Interviewer: What surface does this minibinder cover?

Designer: A mostly helical patch on a bacterial DUF1330 domain-containing protein, where hydrophobic side chains lie among charged ones. The binder's first two helices rest against it. Every structure and outcome here comes from computation, with nothing measured at the bench.

Interviewer: The target sequence is: MVSFSPAAFEAFLAEDDDSAVVMLNLLRFAPDGGRERYLEYLQMAKPILARFGAKILFGGDGLPVLTTGQAQGWDAAVLVQYPRRAAFKSMVDDPEYQIAFKVGEAAIADIVLQPLRHIEGGV

The starting binder is: SEPSEMAAILDRLAEAATRRNSEADLDFVLELFERLGRLHPGDPSLRRQVERGLAATRRYIAVVARRRAQ

In silico complex, binder last:
Amino acid sequence: MVSFSPAAFEAFLAEDDDSAVVMLNLLRFAPDGGRERYLEYLQMAKPILARFGAKILFGGDGLPVLTTGQAQGWDAAVLVQYPRRAAFKSMVDDPEYQIAFKVGEAAIADIVLQPLRHIEGGV
Amino acid sequence: SEPSEMAAILDRLAEAATRRNSEADLDFVLELFERLGRLHPGDPSLRRQVERGLAATRRYIAVVARRRAQ
């Protein structure tokens, strides 16, 4: 079970440069209804995300993984843009978001939460 | 309203937990209703909605407990 790293989160916030950040979410759903619970989380979370200026840029279901070295792929991927790192922190601290988060946490067997710096125009 | 929509979602989660016979999921929903009510103490309509949700969820717990005893 993967948990939030307080040290990594503190460092992430300390390096805030007021630019937008994209959060990559790689998800594996808990058995016995995890995907359905995650959809309920999204219904709760979407208006809260909007209050903090966040935008869901992409959501997609995982297809079978094409590379070796993984026992299994991911069930879903979601990209969420926040206008600043501080907006993400403010959302995480929001008491109503914390209710939604508990629903999402119960839905998830495994997650990667990877911040990405936006590079305009790609590589 | 956003809190009222959250309470409605919690009602649906309690119903689904009952269908799965999951007392743990029902206890979880009770906690979330209680948190939601505490966040909005001055909203009488939401308070009534939360109180109804709590009562329903407690009845579901009794149903699930009775099923296990059989």
């Amino acid at each position: 079970m993967v948990s939030f790293s307080p040290a990594a989160f503190e460092a992430f916030l300390a390096e805030d440069d007021d630019s937008a950040v994209v959060m990559l979410n790689l998800l594996r759903f808990a058995p016995d209804g995890g995907r359905e619970r995650y959809l309920e989380y999204l219904q709760m979370a979407k208006p809260i995300l909007a209050r903090f200026g966040a935008k869901i840029l992409f959501g997609g279901d995982g297809l079978p993984v094409l590379t070796t070295g993984q026992a299994q792929g991911w069930d879903a991927a979601v990209l969420v843009q926040y206008p600043r790192r501080a907006a993400f922190k403010s959302m995480v601290d929001d008491p109503e978001y914390q209710i939604a988060f508990k629903v999402g946490e119960a839905a998830i067997a495994d997650i990667v939460l990877q911040p990405l710096r936006h590079i305009e125009g790609g590589v | 309203s956003e809190p009222s929509e959250m309470a409605a979602i919690l009602d649906r989660l309690a119903e689904a937990a009952t269908r799965r016979n999951s007392e743990a999921d029902l206890d979880f929903v009770l906690e979330l209703f209680e948190r939601l009510g505490r966040l909005h103490p001055g909203d009488p309509s939401l308070r009534r909605q939360v109180e109804r949700g709590l009562a329903a969820t407690r009845r579901y717990i009794a149903v699930v407990a009775r099923r296990r005893a059989q």

Each variant is compared with the template, the best design so far, and all mutations are in the binder. What does Leu32→Phe with Arg35→Glu do?

Designer: Predicted affinity decreases sharply. In the template, both helix 2 residues lie against target Ile99, and Leu32 also meets target Lys102. The variant cannot be placed reliably on the target. Glutamate ought to suit the nearby lysine, so the bulkier ring may be at fault, but the pair leaves that open.

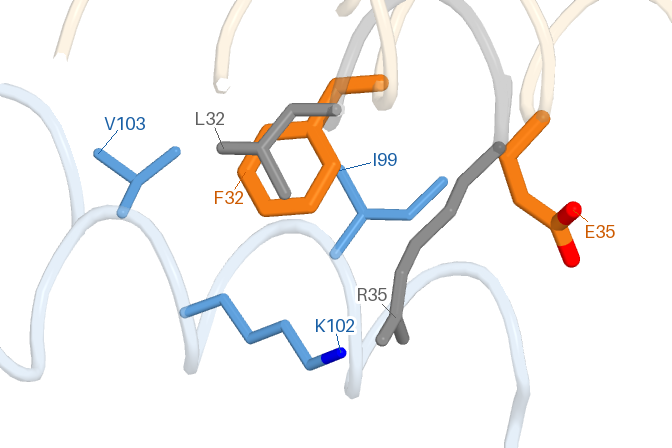
Leu32→Phe and Arg35→Glu beside target Ile99, Lys102 and Val103, with old side chains gray, new ones orange and target residues blue. Here and below, any dashes link polar atoms that lie close in one sampled model; some don't hold up in repeat predictions, and the text doesn't count them.

Interviewer: And Met6→Arg with Arg35→Leu?

Designer: Predicted binding is much weaker, with no dependable pose. Met6 on helix 1 normally rests against target Glu96 and Ile99. Arginine may put a charge where a nonpolar chain fits better, though Arg35's contact with the same isoleucine is also at stake.

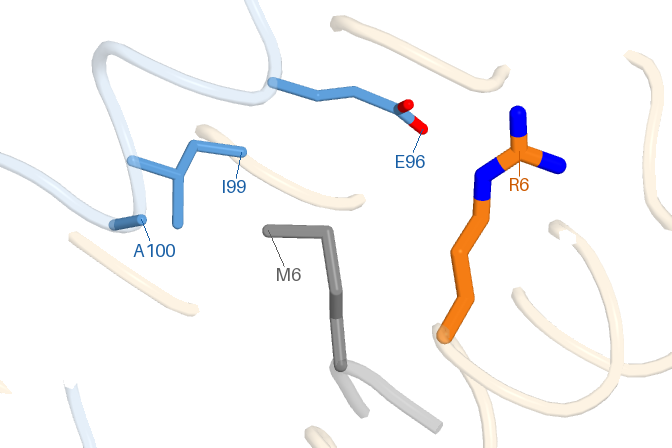
Met6→Arg, laid onto the template's pose, near target Glu96, Ile99 and Ala100.

Interviewer: What about Leu10→Ile?

Designer: Computed binding goes down. Leu10 on helix 1 contacts target Met44, while the variant's placement is uncertain. Isoleucine is the same size but branches closer to the backbone, which may fit the helix or that contact less well.

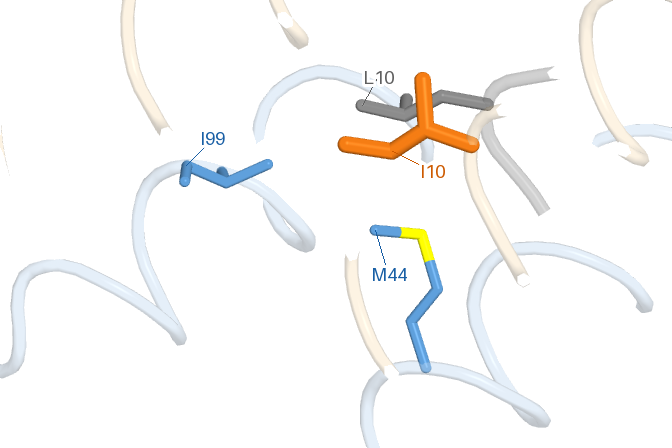
Leu10→Ile with target Met44 and Ile99.

Interviewer: Phe28→Tyr with Glu31→Tyr?

Designer: There is a large decrease in predicted affinity. On helix 2, Phe28 sits against target Lys102, Val103 and Ala106, while Glu31 has no lasting contact. An added hydroxyl may be unwelcome on that largely nonpolar patch, but without a trustworthy pose this is conjecture.

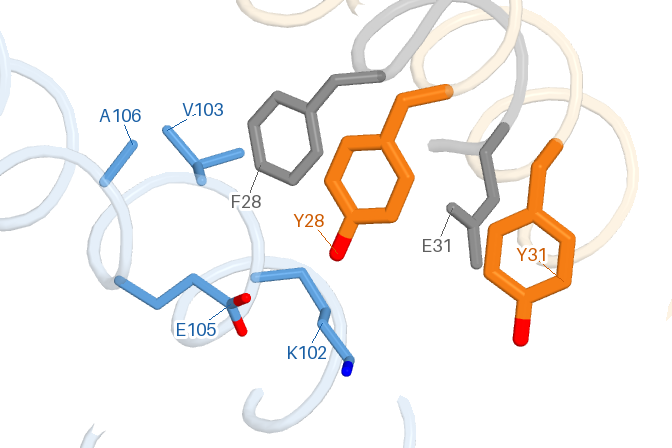
Phe28→Tyr and Glu31→Tyr near target Lys102, Val103, Glu105 and Ala106.

Interviewer: How does Glu2→Arg with Leu32→Trp fare?

Designer: Computed binding goes far down, and the pose is unresolved. Glu2, at the start of helix 1, forms a salt bridge with target Arg51, which arginine would be expected to repel. Tryptophan may also be too large for Leu32's place against target Ile99 and Lys102.

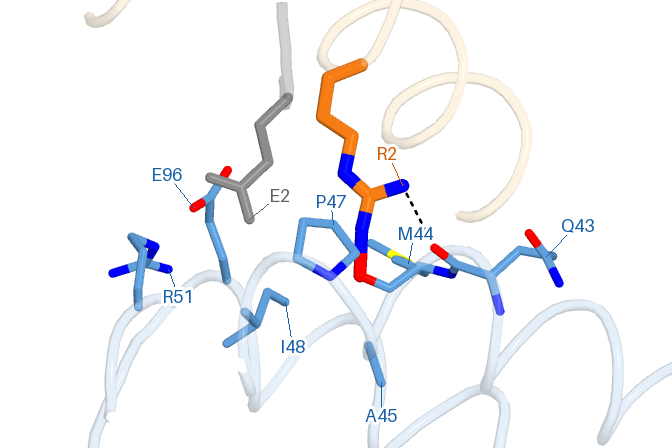
Glu2→Arg with nearby target residues, including Pro47, Arg51 and Glu96.

Interviewer: Met6→His with His40→Lys?

Designer: Predicted binding is far weaker, with no reliable placement. His40, in the loop after helix 2, hydrogen bonds to target Glu96, which Met6 also touches. Lysine may miss that bond's geometry, and histidine may be a poor substitute for flexible, nonpolar methionine.

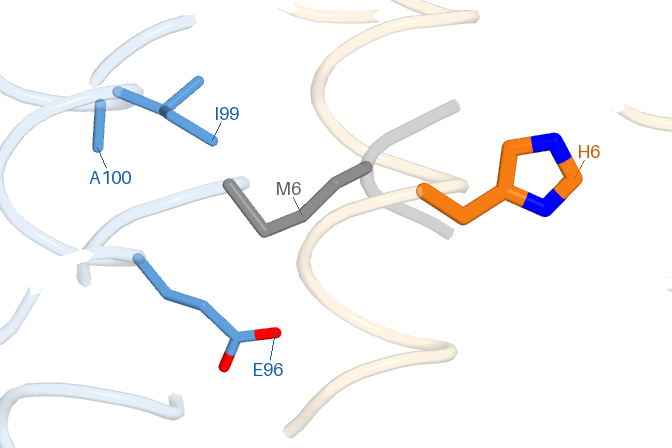
Met6→His, laid onto the template's pose, beside target Glu96, Ile99 and Ala100.

Interviewer: And Leu32→Tyr alone?

Designer: Predicted affinity decreases steeply. Leucine's fit against target Ile99 and Lys102 gives way to an uncertain pose. This mutation isolates the position, and all three aromatic replacements accompany large losses, suggesting too little room for a ring.

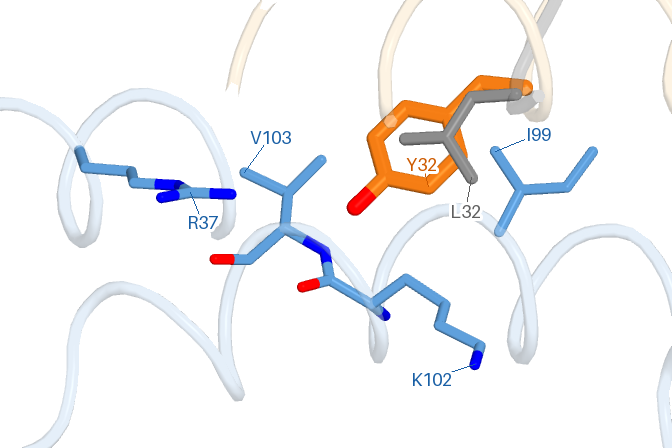
Leu32→Tyr among target Arg37, Ile99, Lys102 and Val103.

Interviewer: What about Ile9→Ser?

Designer: Predicted binding is much stronger, and this variant becomes the template. Ile9 on helix 1 lies against target Glu40, Gln43 and Met44. Serine keeps the methionine contact and hydrogen bonds to the glutamate. Elsewhere, binder Arg12 gains packing against target Glu40, binder Leu13 reaches target Arg37, and binder Arg20 hydrogen bonds to the backbone of target Asp32. A small polar side chain plausibly lets the whole helix settle better.

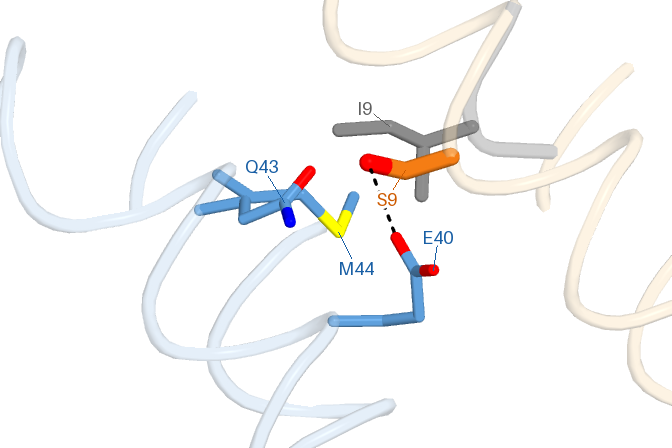
Ile9→Ser with target Glu40, Gln43 and Met44.

Interviewer: Met6→Arg with Asp25→Ala?

Designer: Computed binding goes down sharply, leaving no credible pose. In this template, Met6 touches target Met44, Glu96 and Ile99, and Asp25 on helix 2 forms a salt bridge with target Arg37. Alanine cannot make that bridge and arginine may disturb the packing, so either could be responsible.

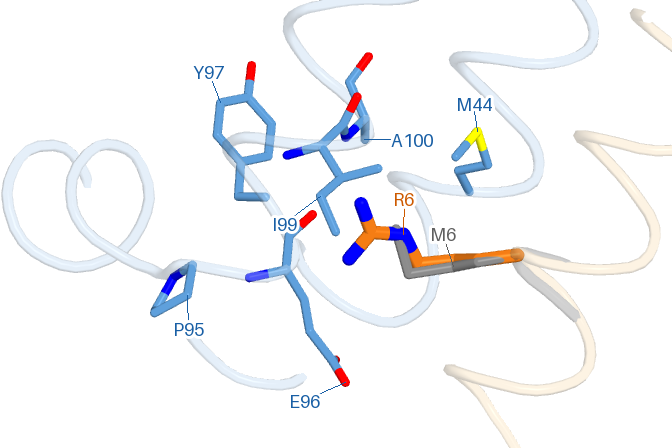
Met6→Arg, laid onto the template's pose, among target residues including Met44, Glu96 and Ile99.

Interviewer: What comes of Pro3→Ala with Gly37→Leu?

Designer: Predicted affinity is about the same, so the template stays. Proline and alanine alike only graze target Glu96 from helix 1, and position 37 on helix 2 has no consistent contact either way. Both seem peripheral.

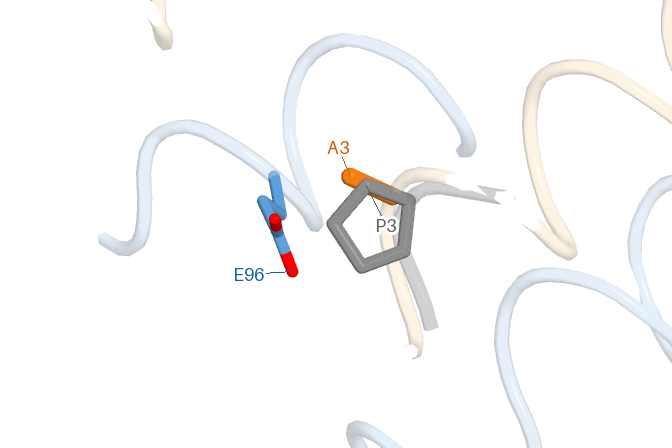
Pro3→Ala beside target Glu96.

Interviewer: Ala16→His with His40→Tyr?

Designer: Predicted binding is much weaker. On helix 1, histidine leans on target Glu36, which alanine hardly reaches. The tyrosine keeps the hydrogen bond to target Glu96 and adds packing there, while binder Arg35 gains contact with target Lys102. These added contacts do not explain the loss.

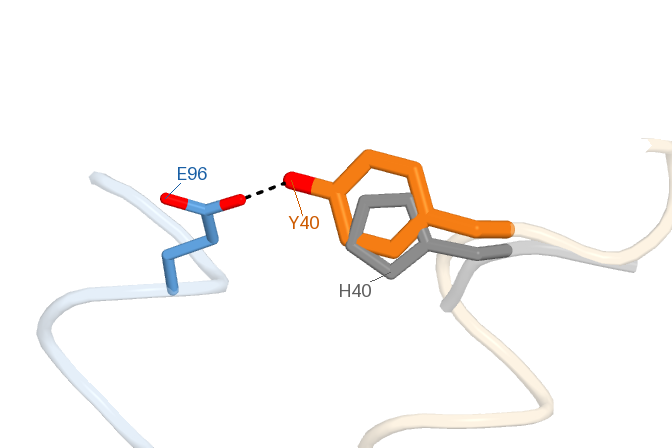
His40→Tyr beside target Glu96.

Interviewer: And Glu5→Trp with Arg12→Lys?

Designer: Predicted affinity decreases greatly. On helix 1, tryptophan rests on target Pro47, which Glu5 only brushes, but lysine loses Arg12's packing and salt bridge with target Glu40. Binder Ser9 loses its hydrogen bond too, and binder Glu2 and Met6 lose contact with target Pro47 and Ile99, respectively. New contacts from binder Arg20 to target Glu40 and binder Arg35 to target Lys102 do not compensate. Arginine's reach may matter at position 12, or tryptophan may displace the helix.

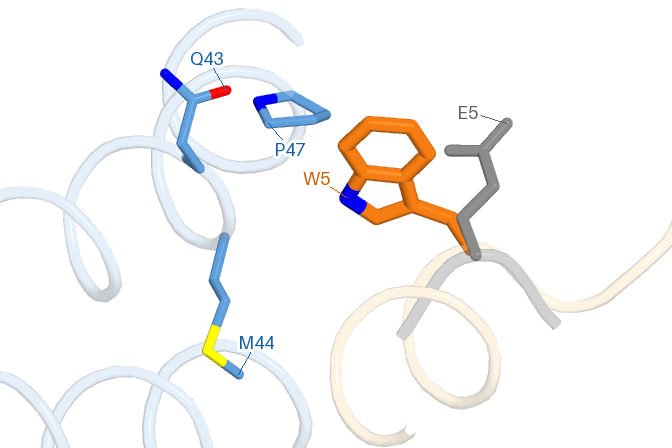
Glu5→Trp near target Gln43, Met44 and Pro47, with the old binder laid onto the new pose.

Interviewer: Leu13→Ala with Phe28→Tyr?

Designer: Computed binding goes a long way down. Leu13 on helix 1 spans target Arg37, Glu40 and Val103, whereas alanine scarcely reaches the latter two. Tyrosine retains only target Lys102 among Phe28's partners. Binder Leu10 gains contact with target Met44, but binder Ser9 and Arg20 lose their hydrogen bonds. Both mutations reduce the cover over target Val103, a plausible shared cost.

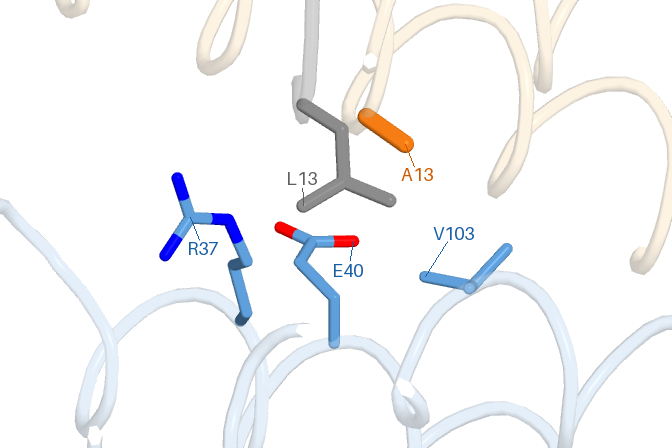
Leu13→Ala with target Arg37, Glu40 and Val103.

Interviewer: What does Arg35→Lys do?

Designer: Predicted binding is essentially unchanged, and the template keeps arginine. Lysine still lies against target Ile99, and the close approach of like charges at target Lys102 disappears. That repulsion apparently costs little.

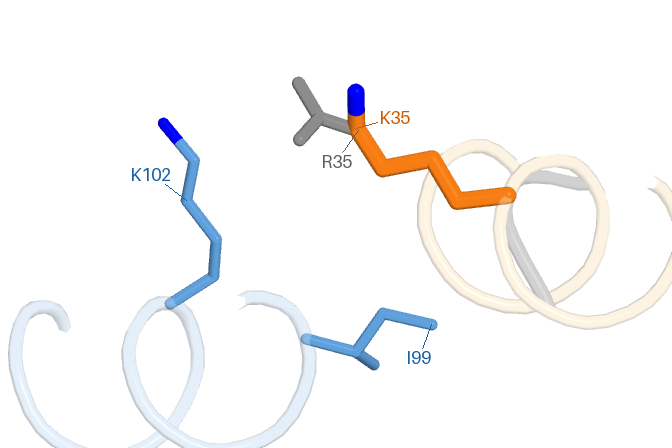
Arg35→Lys beside target Ile99 and Lys102.

Interviewer: Glu2→Ile with Ile61→Arg?

Designer: Predicted affinity increases, and both mutations enter the template. Glu2 touches target Pro47 and bridges to target Arg51, but sits near the like charge of target Glu96. Isoleucine trades those charge interactions for nonpolar contact with target Pro47 and Ile48. Position 61 on helix 3 has no steady contact before or after, so position 2 is the likelier contributor, though it is not isolated.

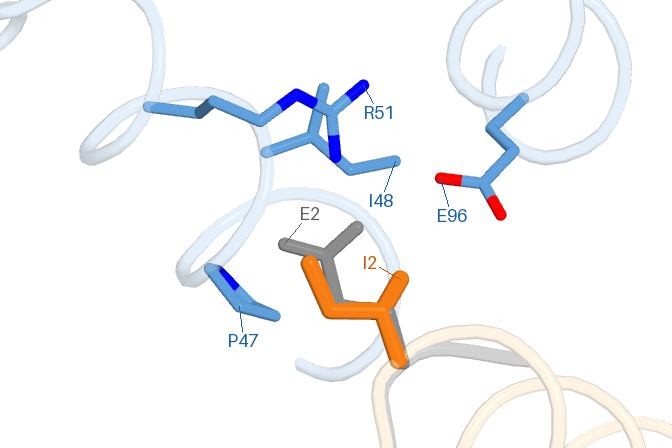
Glu2→Ile with target Pro47, Ile48, Arg51 and Glu96.

Interviewer: How about Arg12→Tyr with Leu13→Glu?

Designer: Predicted binding is far weaker, and the binder sits differently. Tyrosine loses Arg12's salt bridge to target Glu40 and hydrogen bond to target Gln43. Position 13 leaves target Arg37, Glu40 and Val103 for target Ile99 and Lys102. Removing a positive charge and adding a negative one beside that target glutamate may drive the shift.

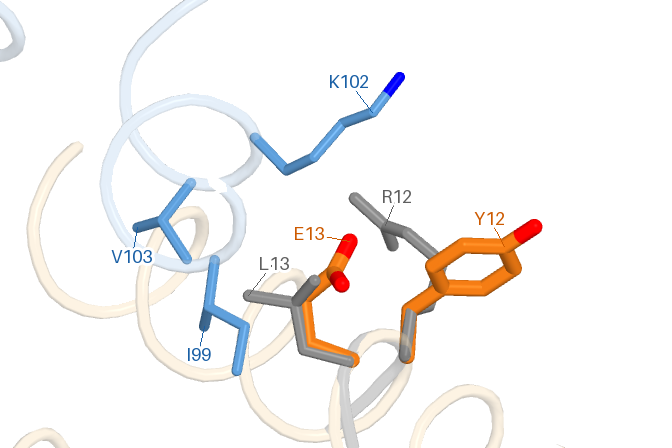
Arg12→Tyr and Leu13→Glu with target Ile99, Lys102 and Val103, the old binder laid onto the new pose.

Interviewer: And Glu5→Arg with Phe28→Leu?

Designer: Computed binding goes up, and both are carried forward. Glu5 has no stable contact in this template, whereas arginine lies against target Pro47. Binder Asp25 also gains packing against target Arg37. Leucine only skims target Lys102 and Ala106, giving up most of Phe28's contact, so it could be helping or merely tolerated.

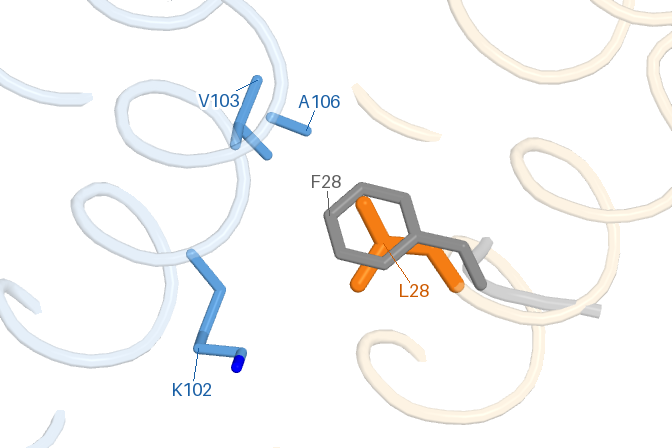
Phe28→Leu near target Lys102, Val103 and Ala106.

Interviewer: Which design is best overall?

Designer: That one, carrying Glu2→Ile, Glu5→Arg, Ile9→Ser, Phe28→Leu and Ile61→Arg. Its predicted binding is much stronger than the starting binder's, and its interface is modelled with confidence.

Its sequence is: SIPSRMAASLDRLAEAATRRNSEADLDLVLELFERLGRLHPGDPSLRRQVERGLAATRRYRAVVARRRAQ

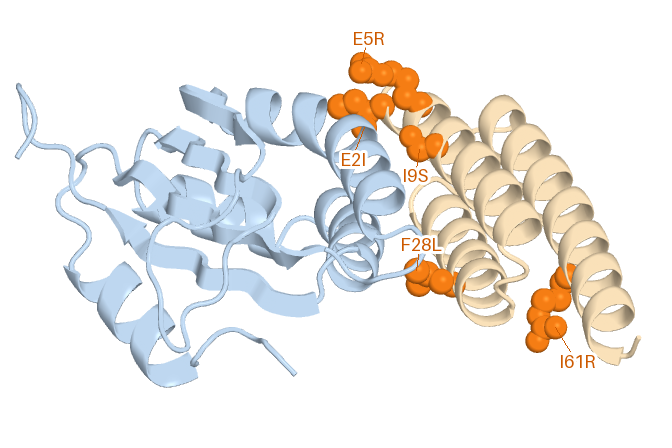
The final complex, with the target pale blue, the binder pale orange and side chains that differ from the start as orange spheres.

Interviewer: So what does this target want from a binder?

Designer: Around target Glu40, the predictions favor a small hydrogen bonding residue at binder position 9, the clearest single gain, alongside arginine at 12 and leucine at 13. Around target Ile99, they favor nonaromatic hydrophobic side chains, as in binder Met6, Leu32 and Leu36, with arginine or lysine at 35. The best design also covers target Pro47 with binder Ile2 and Arg5. Its polar contacts link binder Asp25 to target Arg37, binder Arg19 and Arg20 to target Glu36, and binder His40 to target Glu96.

The predictions argue against a ring at binder position 32 and, in the starting design, isoleucine at 10. Less certainly, because those mutations come in pairs, they disfavor arginine or histidine at 6, tyrosine at 28, and replacing Arg12, Leu13 or His40. Overall, they favor side chains that match the local space and polarity over added bulk or extra contacts alone.